Variants of a minibinder against RNA-free ribonuclease P

The target was the RNA-free ribonuclease P of Thermodesulfovibrio yellowstonii. The site was mostly helical, with a cluster of acidic residues, an aromatic patch and a stretch rich in arginine and lysine.

Target sequence: MINFFRKKRKIVLDTSVFINPDIRNFFGENPEKAIEEFIKIAKRAKNLEFYIPSTVFKELMYFVDEKKIPKDFYFLIRIKSPDKHRSVCPAIFFYELVEEMRQRINKGLRVAENAVRNVNQKDADEIIKDLRKKYREALREGIIDSKEDVDLIFLSMELQATLITGDQGLIKWADKLGIEWIVPEKFKDFLLSAIG

Starting binder, 82 residues: QIGPRALRYAHDYARSELKKANHKQRKKLLKDFFAMVERFLAGNSTQDGRDEAVDYLEEVIAAVSDDPELAEMAARRKRRYQ

Structure prediction before any mutation:
């Protein structure tokens, strides 16, 4: 039997592709130019579909002048949010989320313990300021804690898509959930390899 | 309104662009970042939200410390939330 249809590979884009200074240099010197170069290459790529969750798209629009975005961008990308009420998630996600939360609570306790050890060495206001900052950082490390992160993970699972992100927290969760991912540093080469 | 992720991205973007910007560009970058802080605080007006905004503004002040006008501009914004 001859298969006359080539399966399209679905790509979910994180905002970092276009705004992260260390990454967008492969596309352009600012977010608008990075989008322009993406359009130029992606128009020629074969058998790829590009998706951005609506929350992530709104996020991107805070960093670019919407008037400077070529209309071809909207033709190339599909703005799609995951169906959070009907999404299926492997049980491992729940176990890993509980374990991550427990680890962060423990890290927060250690931050508090260290603050107590400094009581006689620093001003109390300085200790409290440092404690609150480190506690916040401990609770956010490696967590899916934003609507954007949740949407990127669940849309990628729903579509069986490849996630393009440089966010280490998202990469960690993509690995745990079996989601394919490509770092933005390699994304341009990936697109170029699909030309043709 | 934006969340912590978008504010972090705005901060990272501003910090990187401030390194290679002239005075006029830096001023625009600061104003754009202040707008993002306001969007964040509109949905996160708790003590933790204000503390996070203040922490980012302290880093921005340090990043433009070579320009007293811009450093004071950022410091003035920081004091608004303290």
């Amino acid at each position: 039997m001859i298969n006359f249809f080539r399966k399209k590979r679905k790509i979910v884009l994180d905002t970092s592709v276009f705004i992260n200074p260390d990454i967008r240099n492969f596309f352009g010197e600012n977010p608008e130019k990075a989008i322009e170069e993406f359009i130029k290459i992606a128009k020629r790529a074969k058998n790829l579909e590009f998706y951005i969750p609506s929350t992530v798209f709104k996020e991107l629009m805070y960093f670019v002048d919407e008037k400077k975005i070529p209309k071809d961008f909207y033709f190339l990308i599909r703005i799609k949010s995951p169906d959070k009420h009907r999404s299926v998630c492997p049980a491992i996600f729940f176990y890993e989320l509980v374990e991550e939360m427990r680890q962060r609570i423990n890290k927060g306790l250690r931050v508090a313990e260290n603050a107590v050890r400094n009581v006689n060495q620093k001003d109390a206001d300085e200790i409290i300021k440092d404690l609150r900052k480190k506690y916040r950082e401990a609770l956010r490390e490696g967590i899916i804690d934003s609507k954007e992160d949740v949407d990127l993970i669940f849309l990628s699972m729903e579509l069986q898509a490849t996630l393009i992100t440089g966010d280490q927290g998202l990469i960690k969760w993509a690995d745990k959930l079996g989601i394919e991912w490509i770092v933005p540093e390699k994304f341009k080469d990936f697109l170029l390899s699909a030309i043709g | 309104q934006i969340g912590p992720r978008a504010l972090r991205y705005a901060h990272d973007y501003a910090r990187s662009e401030l390194k290679k910007a002239n005075h006029k560009q830096r001023k625009k970058l600061l104003k754009d970042f202040f707008a993002m802080v306001e969007r964040f605080l509109a949905g996160n007006s708790t003590q933790d939200g204000r503390d996070e905004a203040v922490d980012y503004l302290e880093e921005v002040i340090a990043a433009v410390s070579d320009d007293p006008e811009l450093a004071e501009m950022a410091a003035r914004r920081k004091r608004r939330y303290q």

All structures and effects on binding described here were computed, and none was measured.

1. The first mutant changed binder Glu17 to Tyr in helix 1, and Gln47 to Glu and Glu52 to Asp in helix 3. Glu17 had paired with target Arg24, Gln47 had grazed target Arg132, and Glu52 had met target Arg136 and Arg140. With these swaps in place, the binder was predicted to bind as before. Tyr17 lay against target Arg24 and Phe26, while the new acids paired with target Arg132, Arg136 and Arg140. Gains and losses may have cancelled, and the starting design remained the parent.

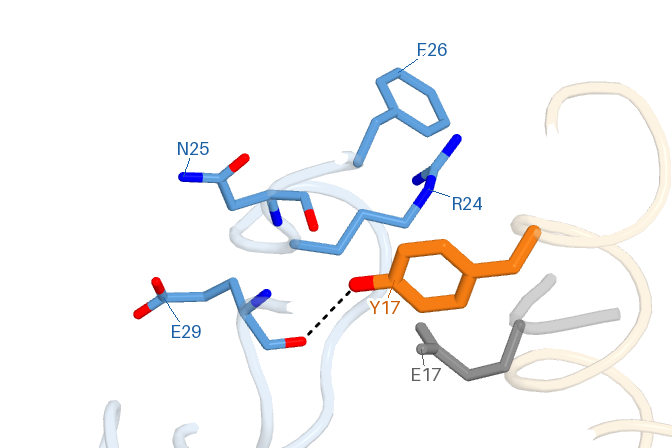
Glu17 to Tyr, with the old side chain gray, the new one orange, and target Arg24, Asn25, Phe26 and Glu29 blue. Here and below, any dashes link polar atoms that lie close in one sampled model; the text counts only contacts that most of the models share.

2. Binder Tyr13 to Arg replaced a helix 1 ring that rested on target Pro31 and Phe63. The swap appeared inconsequential for predicted binding and was not kept. Arg13 hydrogen-bonded to the target Phe63 backbone, perhaps offsetting the lost packing.

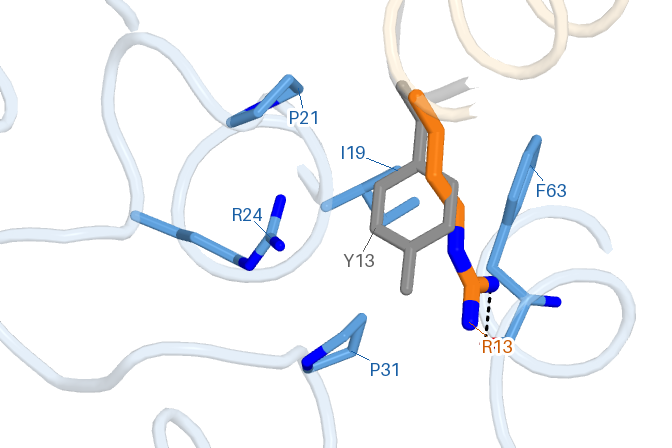
Tyr13 to Arg near target Pro31 and Phe63.

3. Binder Tyr9 to Met came with Arg39 to Glu. Tyr9, in helix 1, had touched target Ile19, Glu59 and Phe63, and Arg39, in helix 2, target Tyr62. With both swaps, the modelled grip was about the same, and the parent stayed. Met9 kept the ring's partners and added target Ser16, suggesting that aromaticity was dispensable here. Glu39 scarcely reached the target.

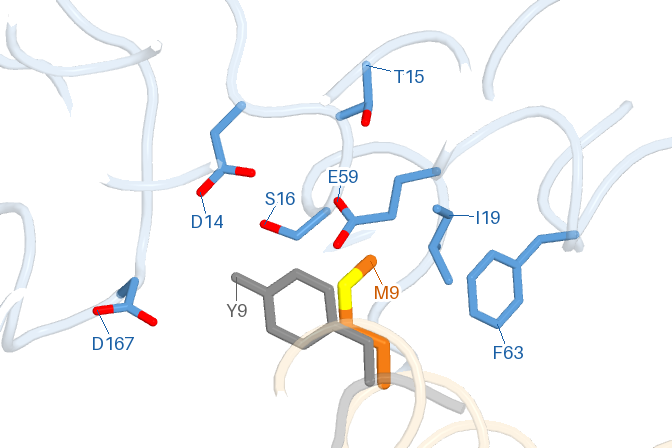
Tyr9 to Met among target Ser16, Ile19, Glu59 and Phe63.

4. Binder Arg5 to His was combined with Arg39 to Met. Arg5, in helix 1, had formed salt bridges with target Asp14, Glu59 and Asp149, while Arg39 leaned on target Tyr62. This form was predicted to grip far less tightly and was dropped. No reliable pose emerged. A short, mostly neutral histidine probably suited the acidic cluster poorly, although the swaps were not separated.

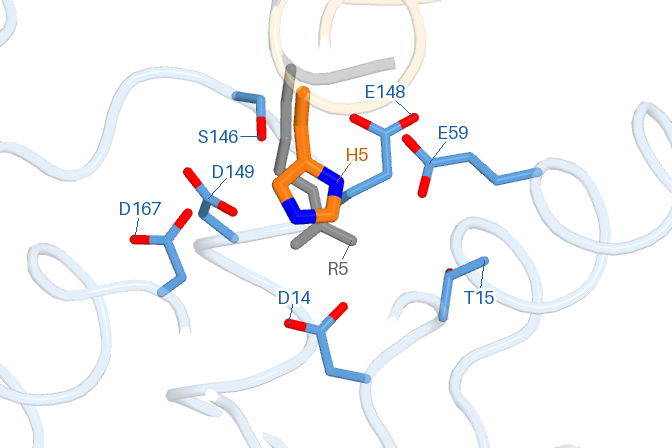
Arg5 to His near target Asp14, Glu59 and Asp149.

5. Binder Gln1 to Gly removed a terminal side chain that only brushed target Tyr62. In the predictions, this mutant performed like the parent, which was retained. Gly1 hydrogen-bonded to that tyrosine through its backbone, a contact needing no side chain.

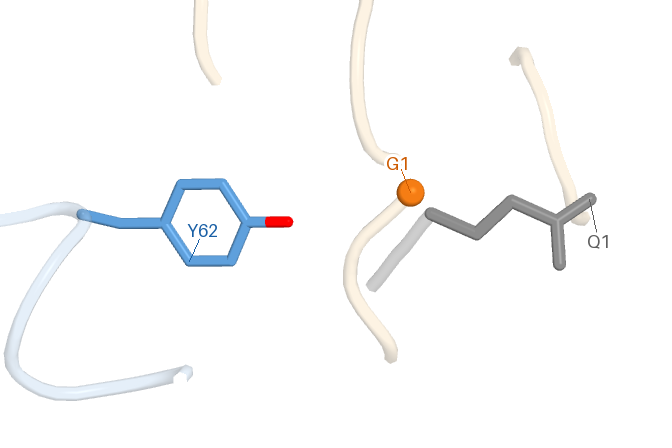
Gln1 to Gly beside target Tyr62.

6. Binder Glu17 to Trp and Arg39 to Val altered the partners of target Arg24 and Tyr62, respectively. Once these were introduced, computed binding was much as before, and neither was kept. Trp17 traded the salt bridge for packing against target Arg24 and Glu29, while Val39 still touched target Tyr62. Both positions seemed tolerant.

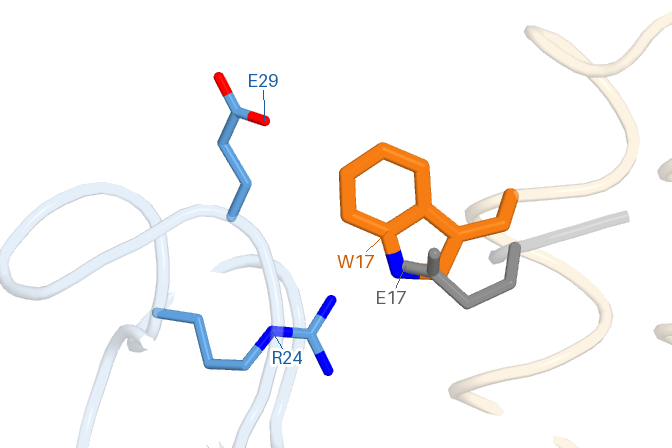
Glu17 to Trp beside target Arg24 and Glu29.

7. This mutant combined binder Ile2 to Pro, Met36 to Phe and Glu52 to Leu. Ile2, in the opening loop, had touched target Tyr62; Met36, in helix 2, target Tyr62 and Phe63; and Glu52 target Arg136 and Arg140. The set appeared beneficial to predicted binding, and the mutant became the parent. Pro2 and Phe36 kept their aromatic partners, Leu52 rested on target Arg140 without the salt bridge, and binder Asp51 paired with target Arg136. A stiffer loop or ring-against-ring packing may have helped, but no swap was isolated.

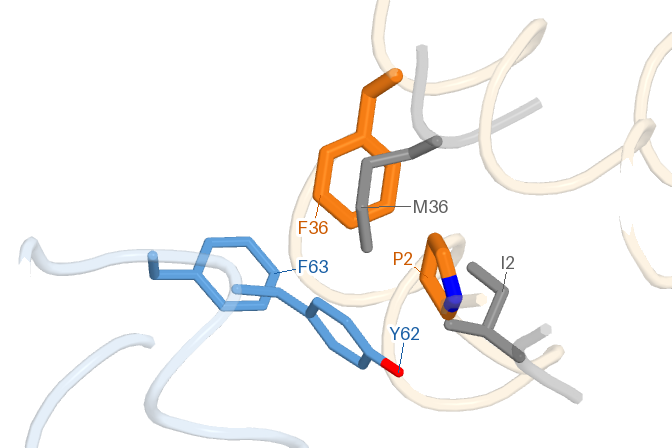
Met36 to Phe and Ile2 to Pro beside target Tyr62 and Phe63.

8. Binder Gln1 to Ser changed a residue whose backbone now hydrogen-bonded to target Tyr62. With serine, the binder was expected to grip about the same, so glutamine stayed. The bond persisted, again suggesting that this side chain mattered little.

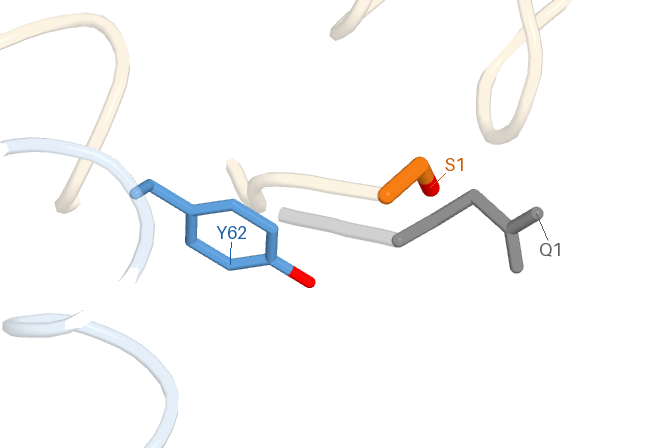
Gln1 to Ser beside target Tyr62.

9. Binder Tyr13 to Arg was made in the current parent, where the ring lay against target Arg24. The Arg13 form gripped more tightly in the predictions and was carried forward. Arg13 settled against target Pro21 and Phe63, and binder Asp55 gained a salt bridge to target Arg140. Since the same swap was neutral in mutant 2, its value probably depended on how the surrounding interface positioned the long side chain.

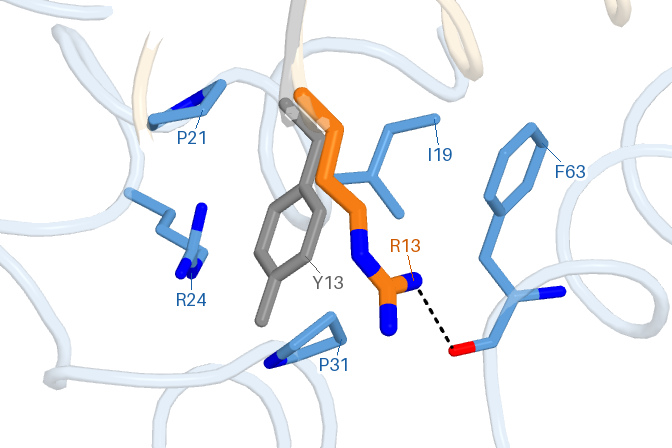
Tyr13 to Arg among target Pro21, Arg24 and Phe63.

10. Binder Asp51 to Gln neutralized a helix 3 acid paired with target Arg136. The mutant was predicted to underperform the parent and was set aside. Gln51 hardly touched that arginine, and the bridge from binder Asp55 to target Arg140 also disappeared. The charge had probably helped hold helix 3 against the basic stretch.

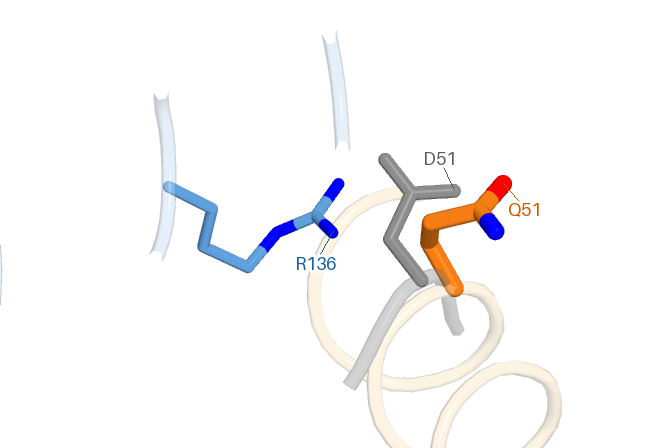
Asp51 to Gln beside target Arg136.

11. Binder Asp51 to Trp replaced the same partner of target Arg136 with a large ring. Once tryptophan was installed, the modelled binder bound more loosely, so aspartate stayed. Trp51 lay against target Arg132 and Arg136, but helix 3 lost salt bridges to target Lys133 and Arg140. Added packing apparently could not replace the charge.

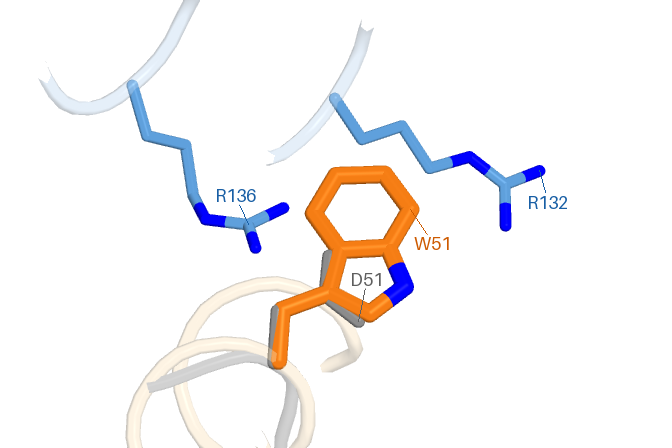
Asp51 to Trp beside target Arg132 and Arg136.

12. Binder Pro2 to Phe and Arg5 to Lys changed the residues facing target Tyr62 and the acidic cluster. The pair appeared severely detrimental to predicted binding and was discarded. Phe2 still contacted target Tyr62, while Lys5 bridged to target Asp149 and Asp167 but not Asp14 or Glu59. Binder Ala6 and Tyr9 both left target Phe63, suggesting that helix 1 had shifted.

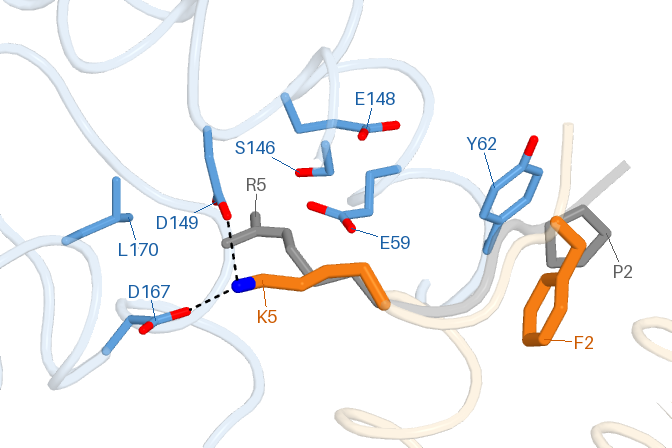
Arg5 to Lys and Pro2 to Phe near target Glu59, Tyr62, Asp149 and Asp167.

13. Binder Arg5 to Lys was then made alone, opposite target Asp14, Glu59 and Asp149. With lysine, the computed grip was worse, and arginine stayed. Lys5 paired with the aspartates but merely touched the glutamate. Arginine's broad guanidinium group probably spanned the cluster better than an amine could. The larger drop in mutant 12 suggested that Phe2 had added a cost there.

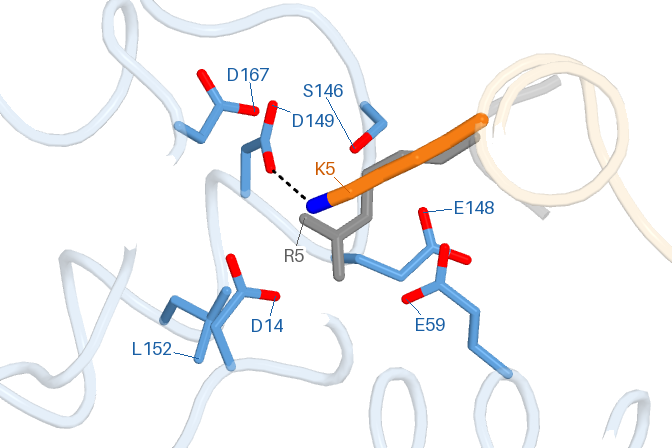
Arg5 to Lys among target Asp14, Glu59 and Asp149.

14. Binder Pro2 to Trp enlarged the loop residue resting on target Tyr62. This form was predicted to grip far less tightly and was not kept. Trp2 instead met target Ser146, Lys147 and Val150, and binder Arg8 lost its salt bridge to target Asp167. The bulky ring may not have fitted proline's place, forcing a different pose.

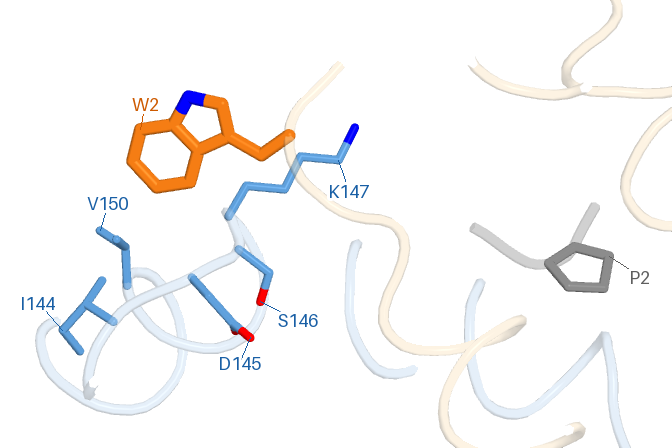
Pro2 to Trp near target Ser146, Lys147 and Val150, with the old binder superimposed on the new pose.

15. Binder Ala6 to Met lengthened a helix 1 residue that touched target Phe63 and hydrogen-bonded through its backbone to target Glu59. The mutant fell far short of the parent in predicted binding and was dropped. Met6 touched both partners, but binder Tyr9 lost target Ile19, Glu59 and Phe63. The longer side chain probably wedged the helix away.

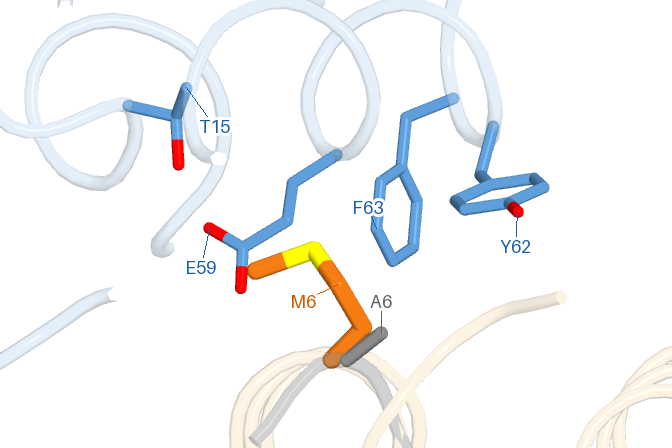
Ala6 to Met near target Glu59, Tyr62 and Phe63.

16. Binder Tyr9 to Leu came with Ala71 to Gln. Tyr9 had contacted target Thr15, Ser16, Ile19, Glu59 and Phe63, whereas Ala71, in helix 4, had no lasting contact. Once both were adopted, the binder was predicted to bind more tightly, and it became the parent. Leu9 sat against target Ser16, Glu59 and Phe63, and binder Ser16 gained a hydrogen bond to target Asp22. The compact leucine may have seated helix 1 better. Gln71 stayed off the interface, though an indirect contribution could not be excluded.

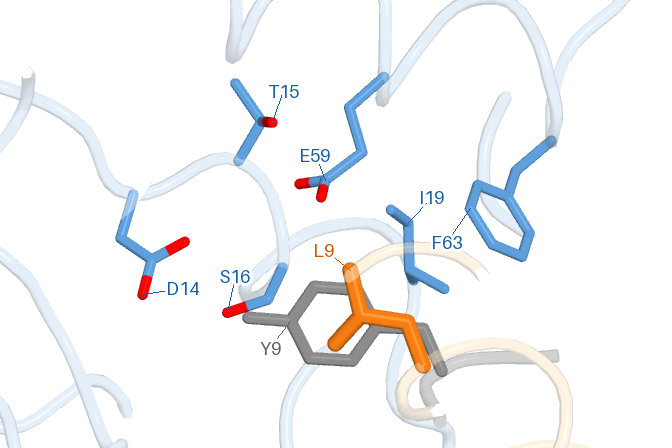
Tyr9 to Leu among target Ser16, Glu59 and Phe63.

17. Binder Arg13 to Tyr was paired with binder Ser16 to Ala. Both old residues had touched target Pro21, with the arginine also reaching target Phe63 and the serine bonding to target Asp22. The mutant underperformed the parent in the predictions and was not retained. Tyr13 lay on target Ile19 and Pro21, and Ala16 kept its packing but lacked the hydroxyl for the hydrogen bond. Either swap could have been responsible.

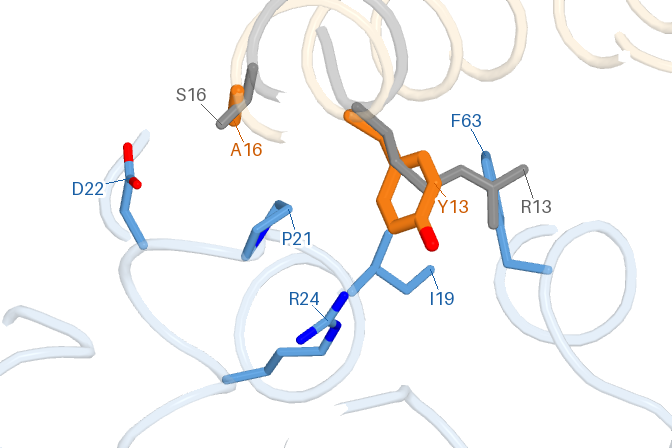
Binder Arg13 to Tyr and Ser16 to Ala near target Ile19, Pro21, Asp22 and Phe63.

Mutant 16 ranked best overall, with predicted binding far better than the start and a confidently modelled interface. It carried Ile2 to Pro, Tyr9 to Leu, Tyr13 to Arg, Met36 to Phe, Glu52 to Leu and Ala71 to Gln.

Final binder: QPGPRALRLAHDRARSELKKANHKQRKKLLKDFFAFVERFLAGNSTQDGRDLAVDYLEEVIAAVSDDPELQEMAARRKRRYQ

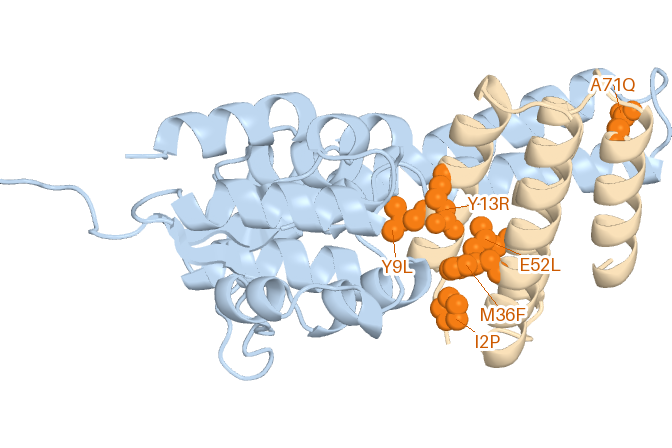
The final complex, with the target pale blue, the binder pale orange and side chains that differ from the start as orange spheres.

The predictions favored an interface carried by binder helix 1. Arg5 spanned target Asp14, Glu59 and Asp149, with binder Arg8 pairing with target Asp167. Facing target Glu59 and Phe63, the preferred binder had a small residue at position 6 and a compact hydrophobic one at 9. Arginine at 13 helped in the later background, and serine at 16 offered a hydrogen bond to target Asp22.

Beyond that helix, the predictions favored an acid at binder position 51 opposite target Arg136. Binder Pro2 and Phe36 on the aromatic patch, with Leu52 against target Arg140, were favored as a set. Binder positions 1, 17 and 39 tolerated several side chains. The changes to avoid, by these predictions, were replacing Arg5, even with lysine, neutralizing Asp51, lengthening Ala6 and placing a large aromatic ring at position 2.